# Designing an antibody Fv against the Tir chaperone CesT

The site on the Tir chaperone protein (CesT) from Variovorax mixes charged, polar and nonpolar side chains. Burying such a surface strips water from its polar groups, so a binder must offer them new partners while also fitting the shape. All structures and binding outcomes here are computed, and none comes from an experiment.

Target sequence: MSEARSPWREQFIDLALELRRQAGKPAASFQDAPDAPIGMKFHLDGVLFQVTHLDGTGTAADRFLLRCHFGPMPADQMDDALEQALSLNLGMARSGSGVLGIDESLDHLVYSCFVSLRGATHENISEALGDLARLAHEWRAAHAVTLH

Starting Fv: VH: DVQLQESGPSLVKPSQTLSLTCSVTGDSIIFSPQSWIRKFPGNRLEYMGFVDDDYETYYNPSLKSRISITRDTSKNQYYLDLNSVTTEDTATYYCANKNLKYWGQGTLVTVSA VL: DIVLTQSPATLSVTPGNSVSLSCRASQSVGKRLHWYQQKSHESPRLLIKYAKRRESGIPSRFSGSGSGTDFTLSINSVETEDFGMYFCQQSRGNLITFGGGTKLEIK

Co-folded model of the target and the binder:
Amino acid sequence: MSEARSPWREQFIDLALELRRQAGKPAASFQDAPDAPIGMKFHLDGVLFQVTHLDGTGTAADRFLLRCHFGPMPADQMDDALEQALSLNLGMARSGSGVLGIDESLDHLVYSCFVSLRGATHENISEALGDLARLAHEWRAAHAVTLH
Amino acid sequence: DVQLQESGPSLVKPSQTLSLTCSVTGDSIIFSPQSWIRKFPGNRLEYMGFVDDDYETYYNPSLKSRISITRDTSKNQYYLDLNSVTTEDTATYYCANKNLKYWGQGTLVTVSA
Amino acid sequence: DIVLTQSPATLSVTPGNSVSLSCRASQSVGKRLHWYQQKSHESPRLLIKYAKRRESGIPSRFSGSGSGTDFTLSINSVETEDFGMYFCQQSRGNLITFGGGTKLEIK
Repeated sequence: MSEARSPWREQFIDLALELRRQAGKPAASFQDAPDAPIGMKFHLDGVLFQVTHLDGTGTAADRFLLRCHFGPMPADQMDDALEQALSLNLGMARSGSGVLGIDESLDHLVYSCFVSLRGATHENISEALGDLARLAHEWRAAHAVTLH
Repeated sequence: DVQLQESGPSLVKPSQTLSLTCSVTGDSIIFSPQSWIRKFPGNRLEYMGFVDDDYETYYNPSLKSRISITRDTSKNQYYLDLNSVTTEDTATYYCANKNLKYWGQGTLVTVSA
Repeated sequence: DIVLTQSPATLSVTPGNSVSLSCRASQSVGKRLHWYQQKSHESPRLLIKYAKRRESGIPSRFSGSGSGTDFTLSINSVETEDFGMYFCQQSRGNLITFGGGTKLEIK
């Protein structure tokens, strides 16, 4: 297991390419570096998702990072948006899911969680993405956020 | 802790290409756009452009025919190439993330014959 | 291009006194105006984003105000570590521009 691409890395690649295909994006390939992070992005219902396999050979290889961009922080309503994001975080913590945070490079509100590759199928992952997309749209509507 | 560090030559001759590397540690650049900024003698700051996570670029129109910003996510690095430099390109060059919160330490590049 | 005009160019102050630095934009940037401090031999440090939002770790003596074209950075009770250059920066579009800077120096 020490030098070859793990079965988890291959399962992640297959899952990510299928999610991308379902989102209507053209086929893509990864430059493979077994030790380095690899990632892919796509849109579902106008919501940006990023999936990353951080560790192709280490102890976290059986999971990937999922990031869902709720949208840009609304500069004119920043206080209200931050308060509602904190309230939503508290609710999400009760279900044992990920967290909302601000991606400092983009100033986006982003939901981030690790997802197990154990038993992951494109069907059950697509359902979770759909649920997150609905939450993202609700947040956008509450703060008059538009995608430009 | 995210850290950015510029590297490259400190002296470049006129008409040559200025090539700089930004090395990022503490986070992956896979998801994040990365920028270059320069500060001229006299404290004037100029935004040069960015490359994003889809390898799309934005360049300051004043530089667009001379500038190239590229990246290599396997090395967690991104690069600046500025062609056909003149002495007016003498500046301190900074790499930074797109929203300009994290900056490298800066590297002085002098363009002189 | 959106031109940012900072004034004054140099501001001399005795530590303990308060100051205000001005930034005026040639066209509206809404609240997409940010403030940086740069000391000698250091990279710029983000102080205030979106006109008034203080970055984590920035002392409460720094505050920002304004919207549209006229913006102010205020420093209550200037301390000796506050001396240096201050720049405003706008992010309305992809072409980011900076003001010419205000040098804050000891009187």

Numbering is sequential along each chain, and residues without a heavy-chain or light-chain label belong to the target. Each round edits the parent sequence, meaning the best design so far. The starting Fv has no reliably modelled placement on the target.

Round 1. In terms of predicted binding, heavy-chain p.Phe31Trp, p.Ser32His (CDR-H1) and p.Lys101Arg (CDR-H3) with light-chain p.Arg53Tyr (CDR-L2) are about level with the parent sequence, which stays. The larger side chains leave the placement uncertain.

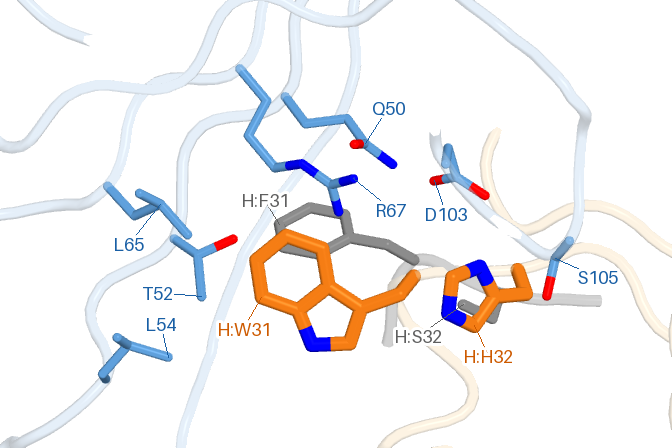
Heavy-chain p.Phe31Trp and p.Ser32His with target Gln50, Thr52 and Ser105; old side chains are gray, new ones orange and target residues blue. Here and below, any dashes link polar atoms that lie close in one sampled model; only those that persist from model to model count as bonds in the text.

Round 2. The light-chain p.Tyr50Pro variant (CDR-L2) is predicted to bind less strongly than the parent sequence. Proline removes an aromatic ring and hydroxyl and restricts the backbone, but no dependable pose shows which matters.

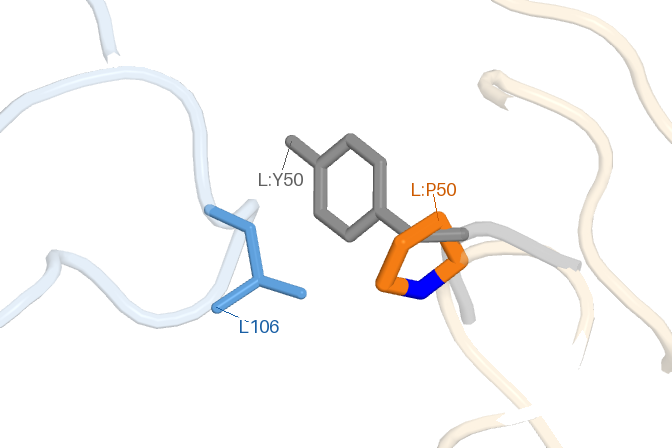
Light-chain p.Tyr50Pro with target Leu106, the old binder laid onto the new pose.

Round 3. Heavy-chain p.Asn99Tyr (CDR-H3) weakens predicted binding. A bulky ring replaces a compact amide and may suit the loop less well, though the pose remains unresolved.

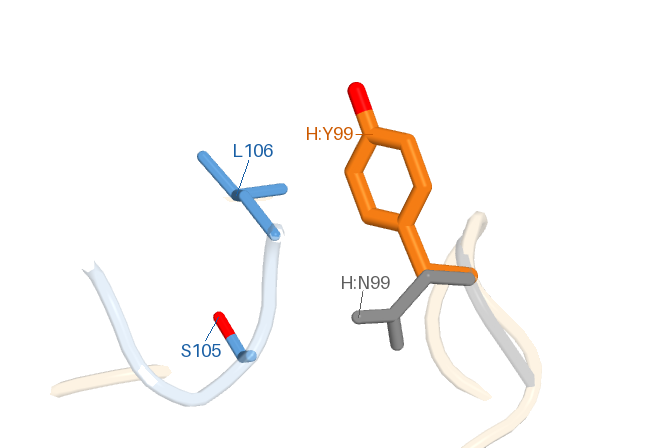
Heavy-chain p.Asn99Tyr with target Ser105 and Leu106, the old binder laid onto the new pose.

Round 4. If heavy-chain p.Ser28Asn (CDR-H1), p.Asp53Ser and p.Asp54Glu (CDR-H2) are tested with light-chain p.Arg53Gly, the variant is expected to come out behind the parent sequence. One negative and one positive charge disappear, but no single edit can be blamed.

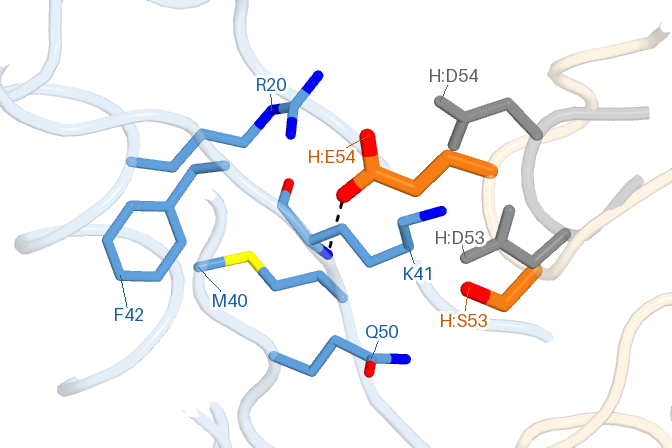
Heavy-chain p.Asp54Glu and p.Asp53Ser with target Arg20, Lys41 and Gln50.

Round 5. Swapped into the parent sequence, light-chain p.Tyr50Arg impairs modelled binding. There are still no trustworthy contacts, but with both proline and arginine falling short, the tyrosine itself seems useful.

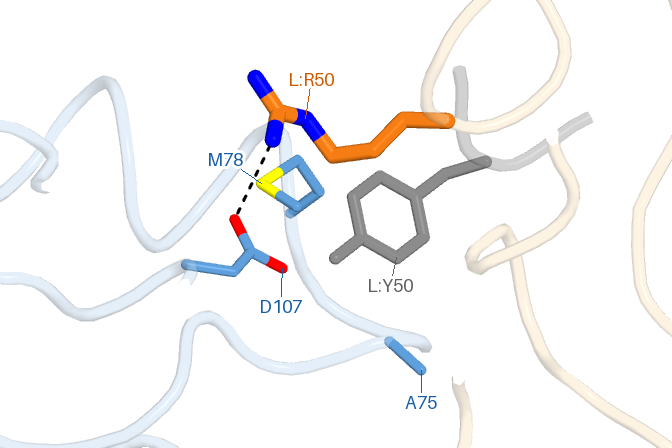
Light-chain p.Tyr50Arg with target Ala75, Met78 and Asp107.

Round 6. Heavy-chain p.Phe31Trp and p.Lys98Gly (CDR-H3) with light-chain p.Lys31Phe (CDR-L1) and p.Arg54Leu (CDR-L2) are a step backward in predicted binding. Three positive charges go at once, which might matter against an acidic target, although the model settles on no pose.

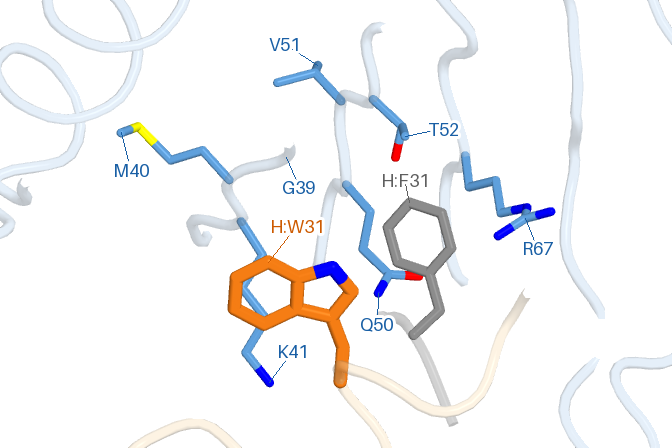
Heavy-chain p.Phe31Trp with target Gly39, Met40, Lys41 and Gln50.

Round 7. The heavy-chain p.Asn99Asp variant is computed to bind more weakly than the parent sequence. Aspartate keeps the size but is charged and cannot donate a side-chain hydrogen bond. Together with round 3, this suggests a preference for a small neutral amide.

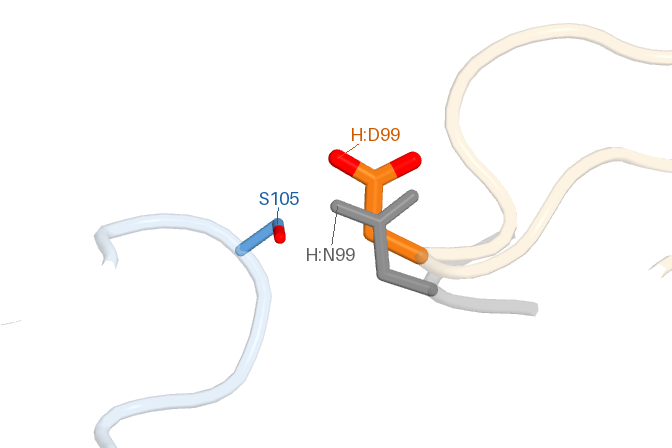
Heavy-chain p.Asn99Asp with target Ser105, the old binder laid onto the new pose.

Round 8. Heavy-chain p.Phe31Tyr, p.Ser32Pro and p.Asp54His with light-chain p.Lys52Gln (CDR-L2) weaken predicted binding. They constrain CDR-H1 and remove two charges, but no reliable contacts explain the loss.

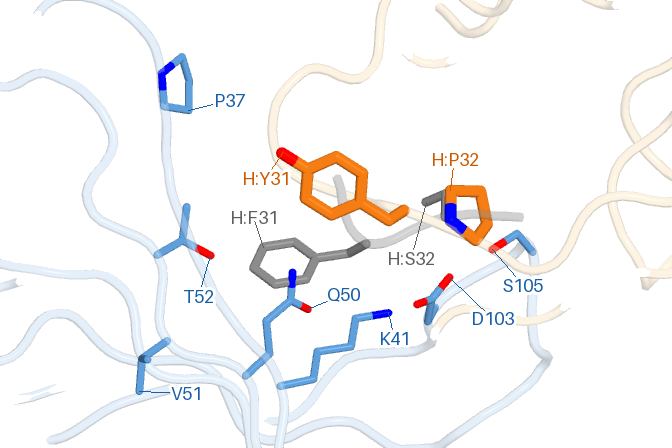
Heavy-chain p.Phe31Tyr and p.Ser32Pro with target Pro37, Lys41 and Ser105.

Round 9. Light-chain p.Arg53Leu is expected to finish behind the parent sequence. The placement stays uncertain, though a side chain with no polar group may be the drawback.

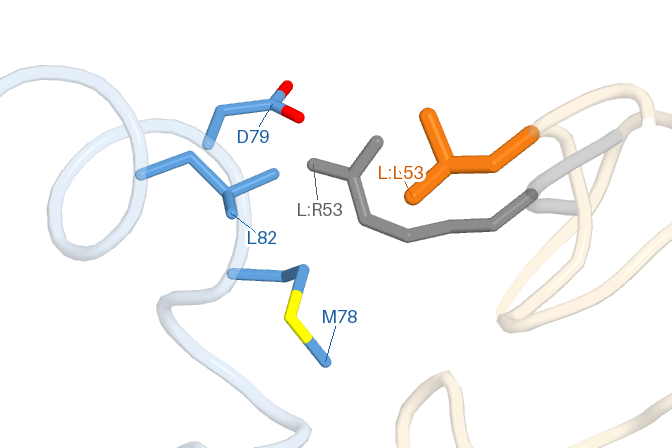
Light-chain p.Arg53Leu with target Met78, Asp79 and Leu82.

Round 10. Introduced into the parent sequence, light-chain p.Lys31Tyr impairs computed binding. As in round 6, an aromatic ring replaces this lysine, so its charge may help, but no partner can be assigned.

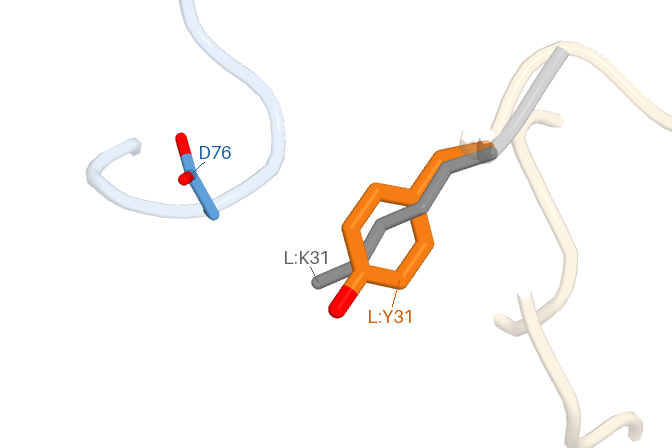
Light-chain p.Lys31Tyr with target Asp76, the old binder laid onto the new pose.

Round 11. In terms of predicted binding, heavy-chain p.Tyr102Arg (CDR-H3) is an improvement and is carried forward. A credible pose now appears, with the arginine forming a salt bridge to Glu104 in a target loop. Tyrosine offers no countercharge, so this pairing plausibly anchors the Fv.

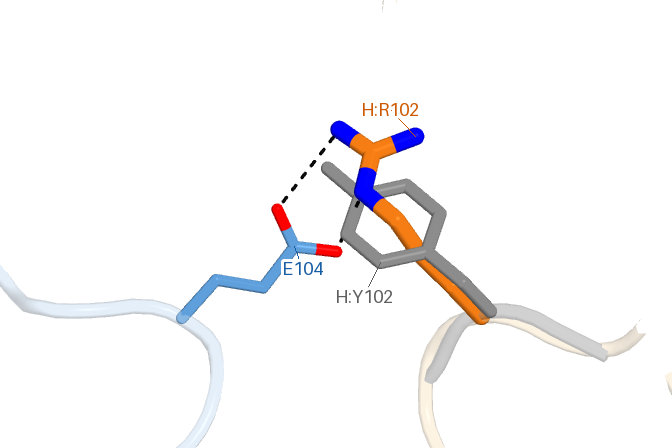
Heavy-chain p.Tyr102Arg with target Glu104.

Round 12. The variant with heavy-chain p.Asp53Asn, p.Lys98Arg and p.Asn99Leu and light-chain p.Arg53Ala is predicted to bind far less strongly than the parent sequence. The pose becomes uncertain again. In the parent sequence, heavy-chain Asp53 pairs with Lys41, heavy-chain Lys98 grazes Ser105, and heavy-chain Asn99 hydrogen-bonds to Asp107 and the Glu104 backbone. Light-chain Arg53 lies against Met78 and pairs with Asp79. Removing several polar links together probably explains the large loss.

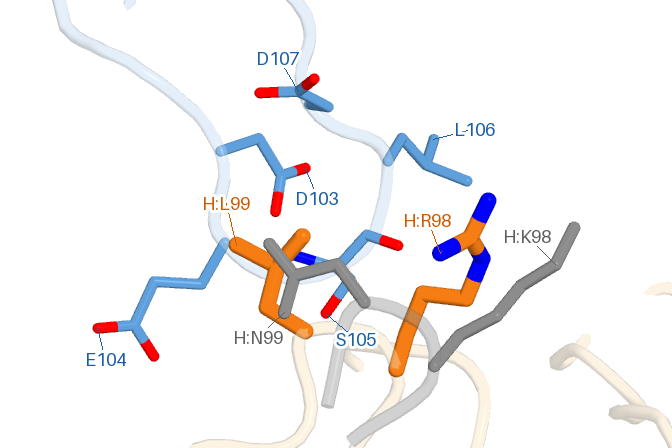
Heavy-chain p.Asn99Leu and p.Lys98Arg with target Glu104, Ser105 and Asp107.

Round 13. Heavy-chain p.Ser32Gly strengthens predicted binding and joins the parent sequence. Serine only brushes Ser105, and glycine only brushes Lys41 and Ser105, but the neighbours shift. Heavy-chain Ile30 gains a backbone hydrogen bond to Gln50 and packs against Thr52, while heavy-chain Phe31 leaves Gly39, Met40 and Gln50 for Thr52. Glycine's flexibility may let the loop reseat.

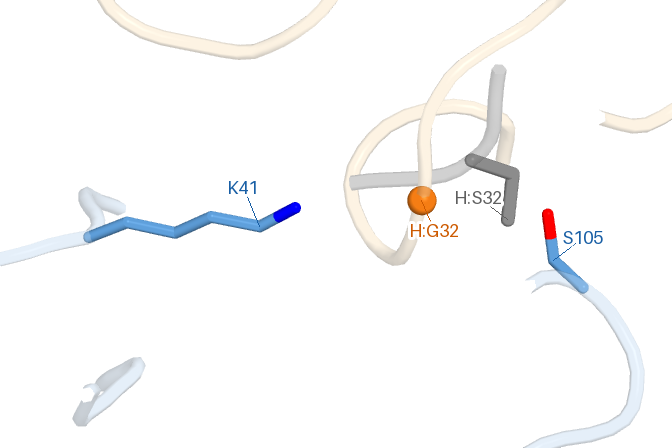
Heavy-chain p.Ser32Gly with target Lys41 and Ser105.

Round 14. Heavy-chain p.Pro33Glu (CDR-H1) and p.Tyr58Gly (CDR-H2) with light-chain p.Arg32Asn (CDR-L1) and p.Asn94Asp (CDR-L3) should, by prediction, trail the parent sequence. Heavy-chain position 33 keeps Leu106 but loses its backbone hydrogen bond to Ser105, and light-chain position 32 nearly lets go of Ala75. The other two positions make no lasting contact before or after. CDR-H1 also slides from Thr52 toward Pro37, Gly39 and Met40. Added negative charge near an acidic surface may contribute.

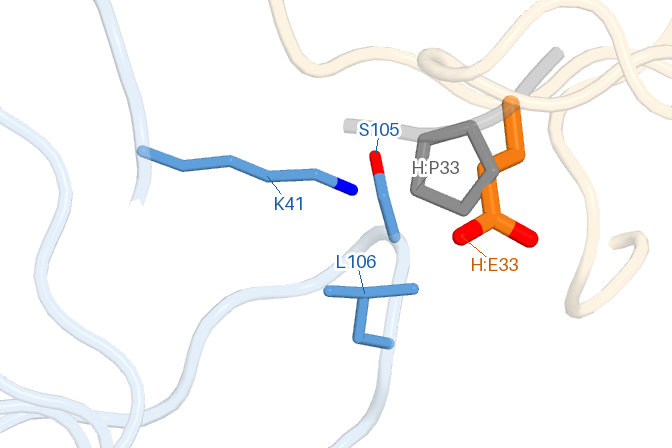
Heavy-chain p.Pro33Glu with target Lys41, Ser105 and Leu106.

Round 15. Swapped into the parent sequence, heavy-chain p.Ile30Asn (CDR-H1), p.Phe31Leu and p.Asp54Trp with light-chain p.Tyr50His severely impair modelled binding. No dependable pose survives. Beforehand, heavy-chain Ile30 rests on Pro37, Ile38 and Thr52, heavy-chain Phe31 on Thr52, Leu54, Leu65 and Arg67, and heavy-chain Asp54 pairs with Arg20 and Lys25. Light-chain Tyr50 covers Ala75 and Met78 and hydrogen-bonds to Asp107, which may explain rounds 2 and 5. Packing and charge pairing change together, so their shares are unknown.

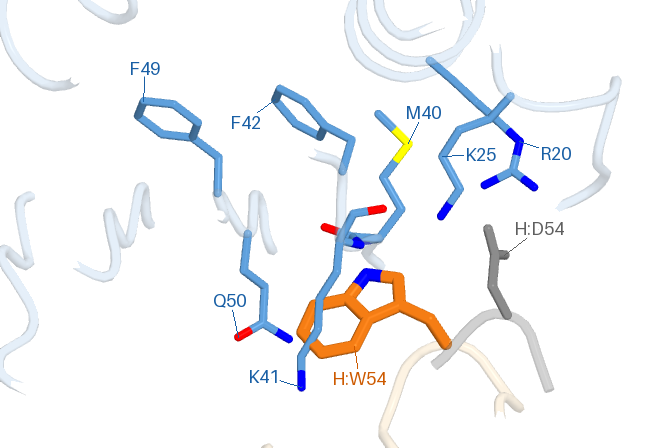
Heavy-chain p.Asp54Trp with target Arg20, Lys25 and Lys41, the variant laid onto the earlier design's pose.

Round 16. Heavy-chain p.Ser28Thr, p.Gly32Ser and p.Pro33Tyr with light-chain p.Arg53Tyr are a gain in predicted binding, and all are carried forward. Heavy-chain Thr28 packs against Pro37, which serine only grazed. Heavy-chain Tyr33 keeps Leu106 but loses the backbone bond to Ser105. Light-chain Tyr53 trades the Asp79 salt bridge for a hydrogen bond and lies against both Met78 and Asp79. The restored heavy-chain Ser32 brushes Ser105, and the contacts gained in round 13 vanish as heavy-chain Phe31 settles on Gly39, Met40 and Lys41. Better packing may be responsible, but no edit earns the credit alone.

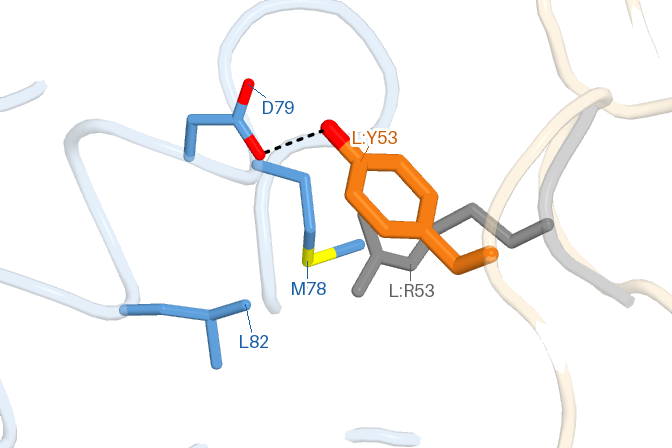
Light-chain p.Arg53Tyr with target Met78, Asp79 and Leu82.

Round 17. The light-chain p.Tyr53Leu variant is predicted to bind less strongly than the parent sequence. Leucine keeps Met78 and reaches Ala75 but loses Asp79. This position seems to need a hydrogen-bond donor, which arginine and tyrosine supply and leucine, alanine and glycine lack.

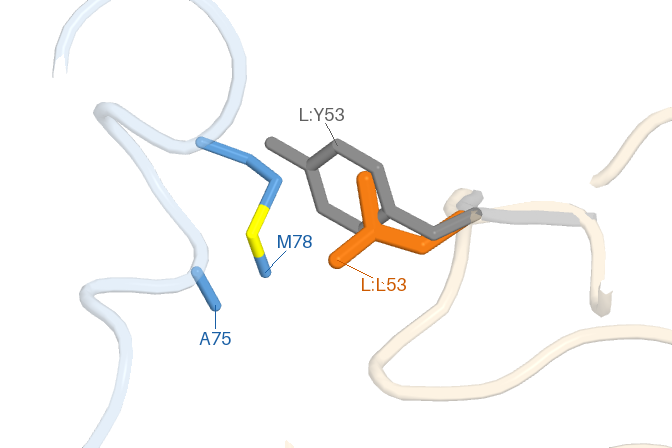
Light-chain p.Tyr53Leu with target Ala75 and Met78, the old binder laid onto the new pose.

The best design overall comes from round 16, and differs from the start by heavy-chain p.Ser28Thr, p.Pro33Tyr and p.Tyr102Arg and light-chain p.Arg53Tyr. It is predicted to bind far better than the start, with moderate confidence in the interface.

Final Fv: VH: DVQLQESGPSLVKPSQTLSLTCSVTGDTIIFSYQSWIRKFPGNRLEYMGFVDDDYETYYNPSLKSRISITRDTSKNQYYLDLNSVTTEDTATYYCANKNLKRWGQGTLVTVSA VL: DIVLTQSPATLSVTPGNSVSLSCRASQSVGKRLHWYQQKSHESPRLLIKYAKYRESGIPSRFSGSGSGTDFTLSINSVETEDFGMYFCQQSRGNLITFGGGTKLEIK

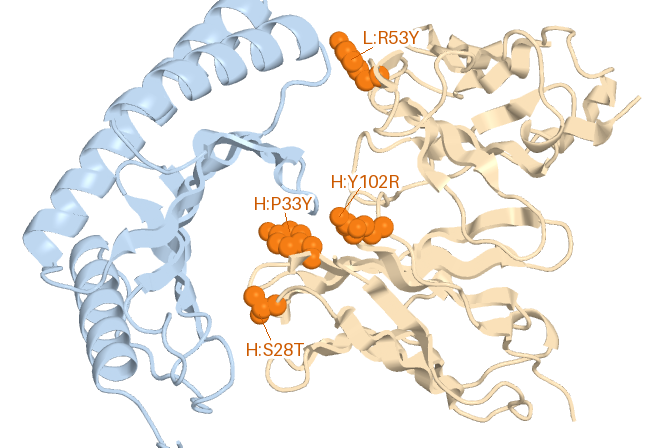
The final complex, with the target pale blue, the binder pale orange and side chains that differ from the start as orange spheres.

The predictions favor a binder that answers each of this target's charged patches. Glu104 takes positive side chains, heavy-chain Lys101 and Arg102, while the small neutral heavy-chain Asn99 hydrogen-bonds to Asp107 and the backbone of Glu104 and Ser105. Lys41 takes the carboxylates of heavy-chain Asp53 and Asp54, and Asp79 pairs with light-chain Lys52.

Around Ala75 and Met78, the models favor rings that both pack and donate a hydrogen bond: light-chain Tyr50 to Asp107 and light-chain Tyr53 to Asp79. The stretch from Pro37 to Lys41 takes nonpolar contact from heavy-chain Thr28, Ile30 and Phe31, and Leu106 from heavy-chain Tyr33, though these positions are never edited singly.

The predictions argue against bulk or negative charge at heavy-chain position 99, replacing light-chain Tyr50, a purely nonpolar side chain at light-chain position 53, and removing several charge pairs at once.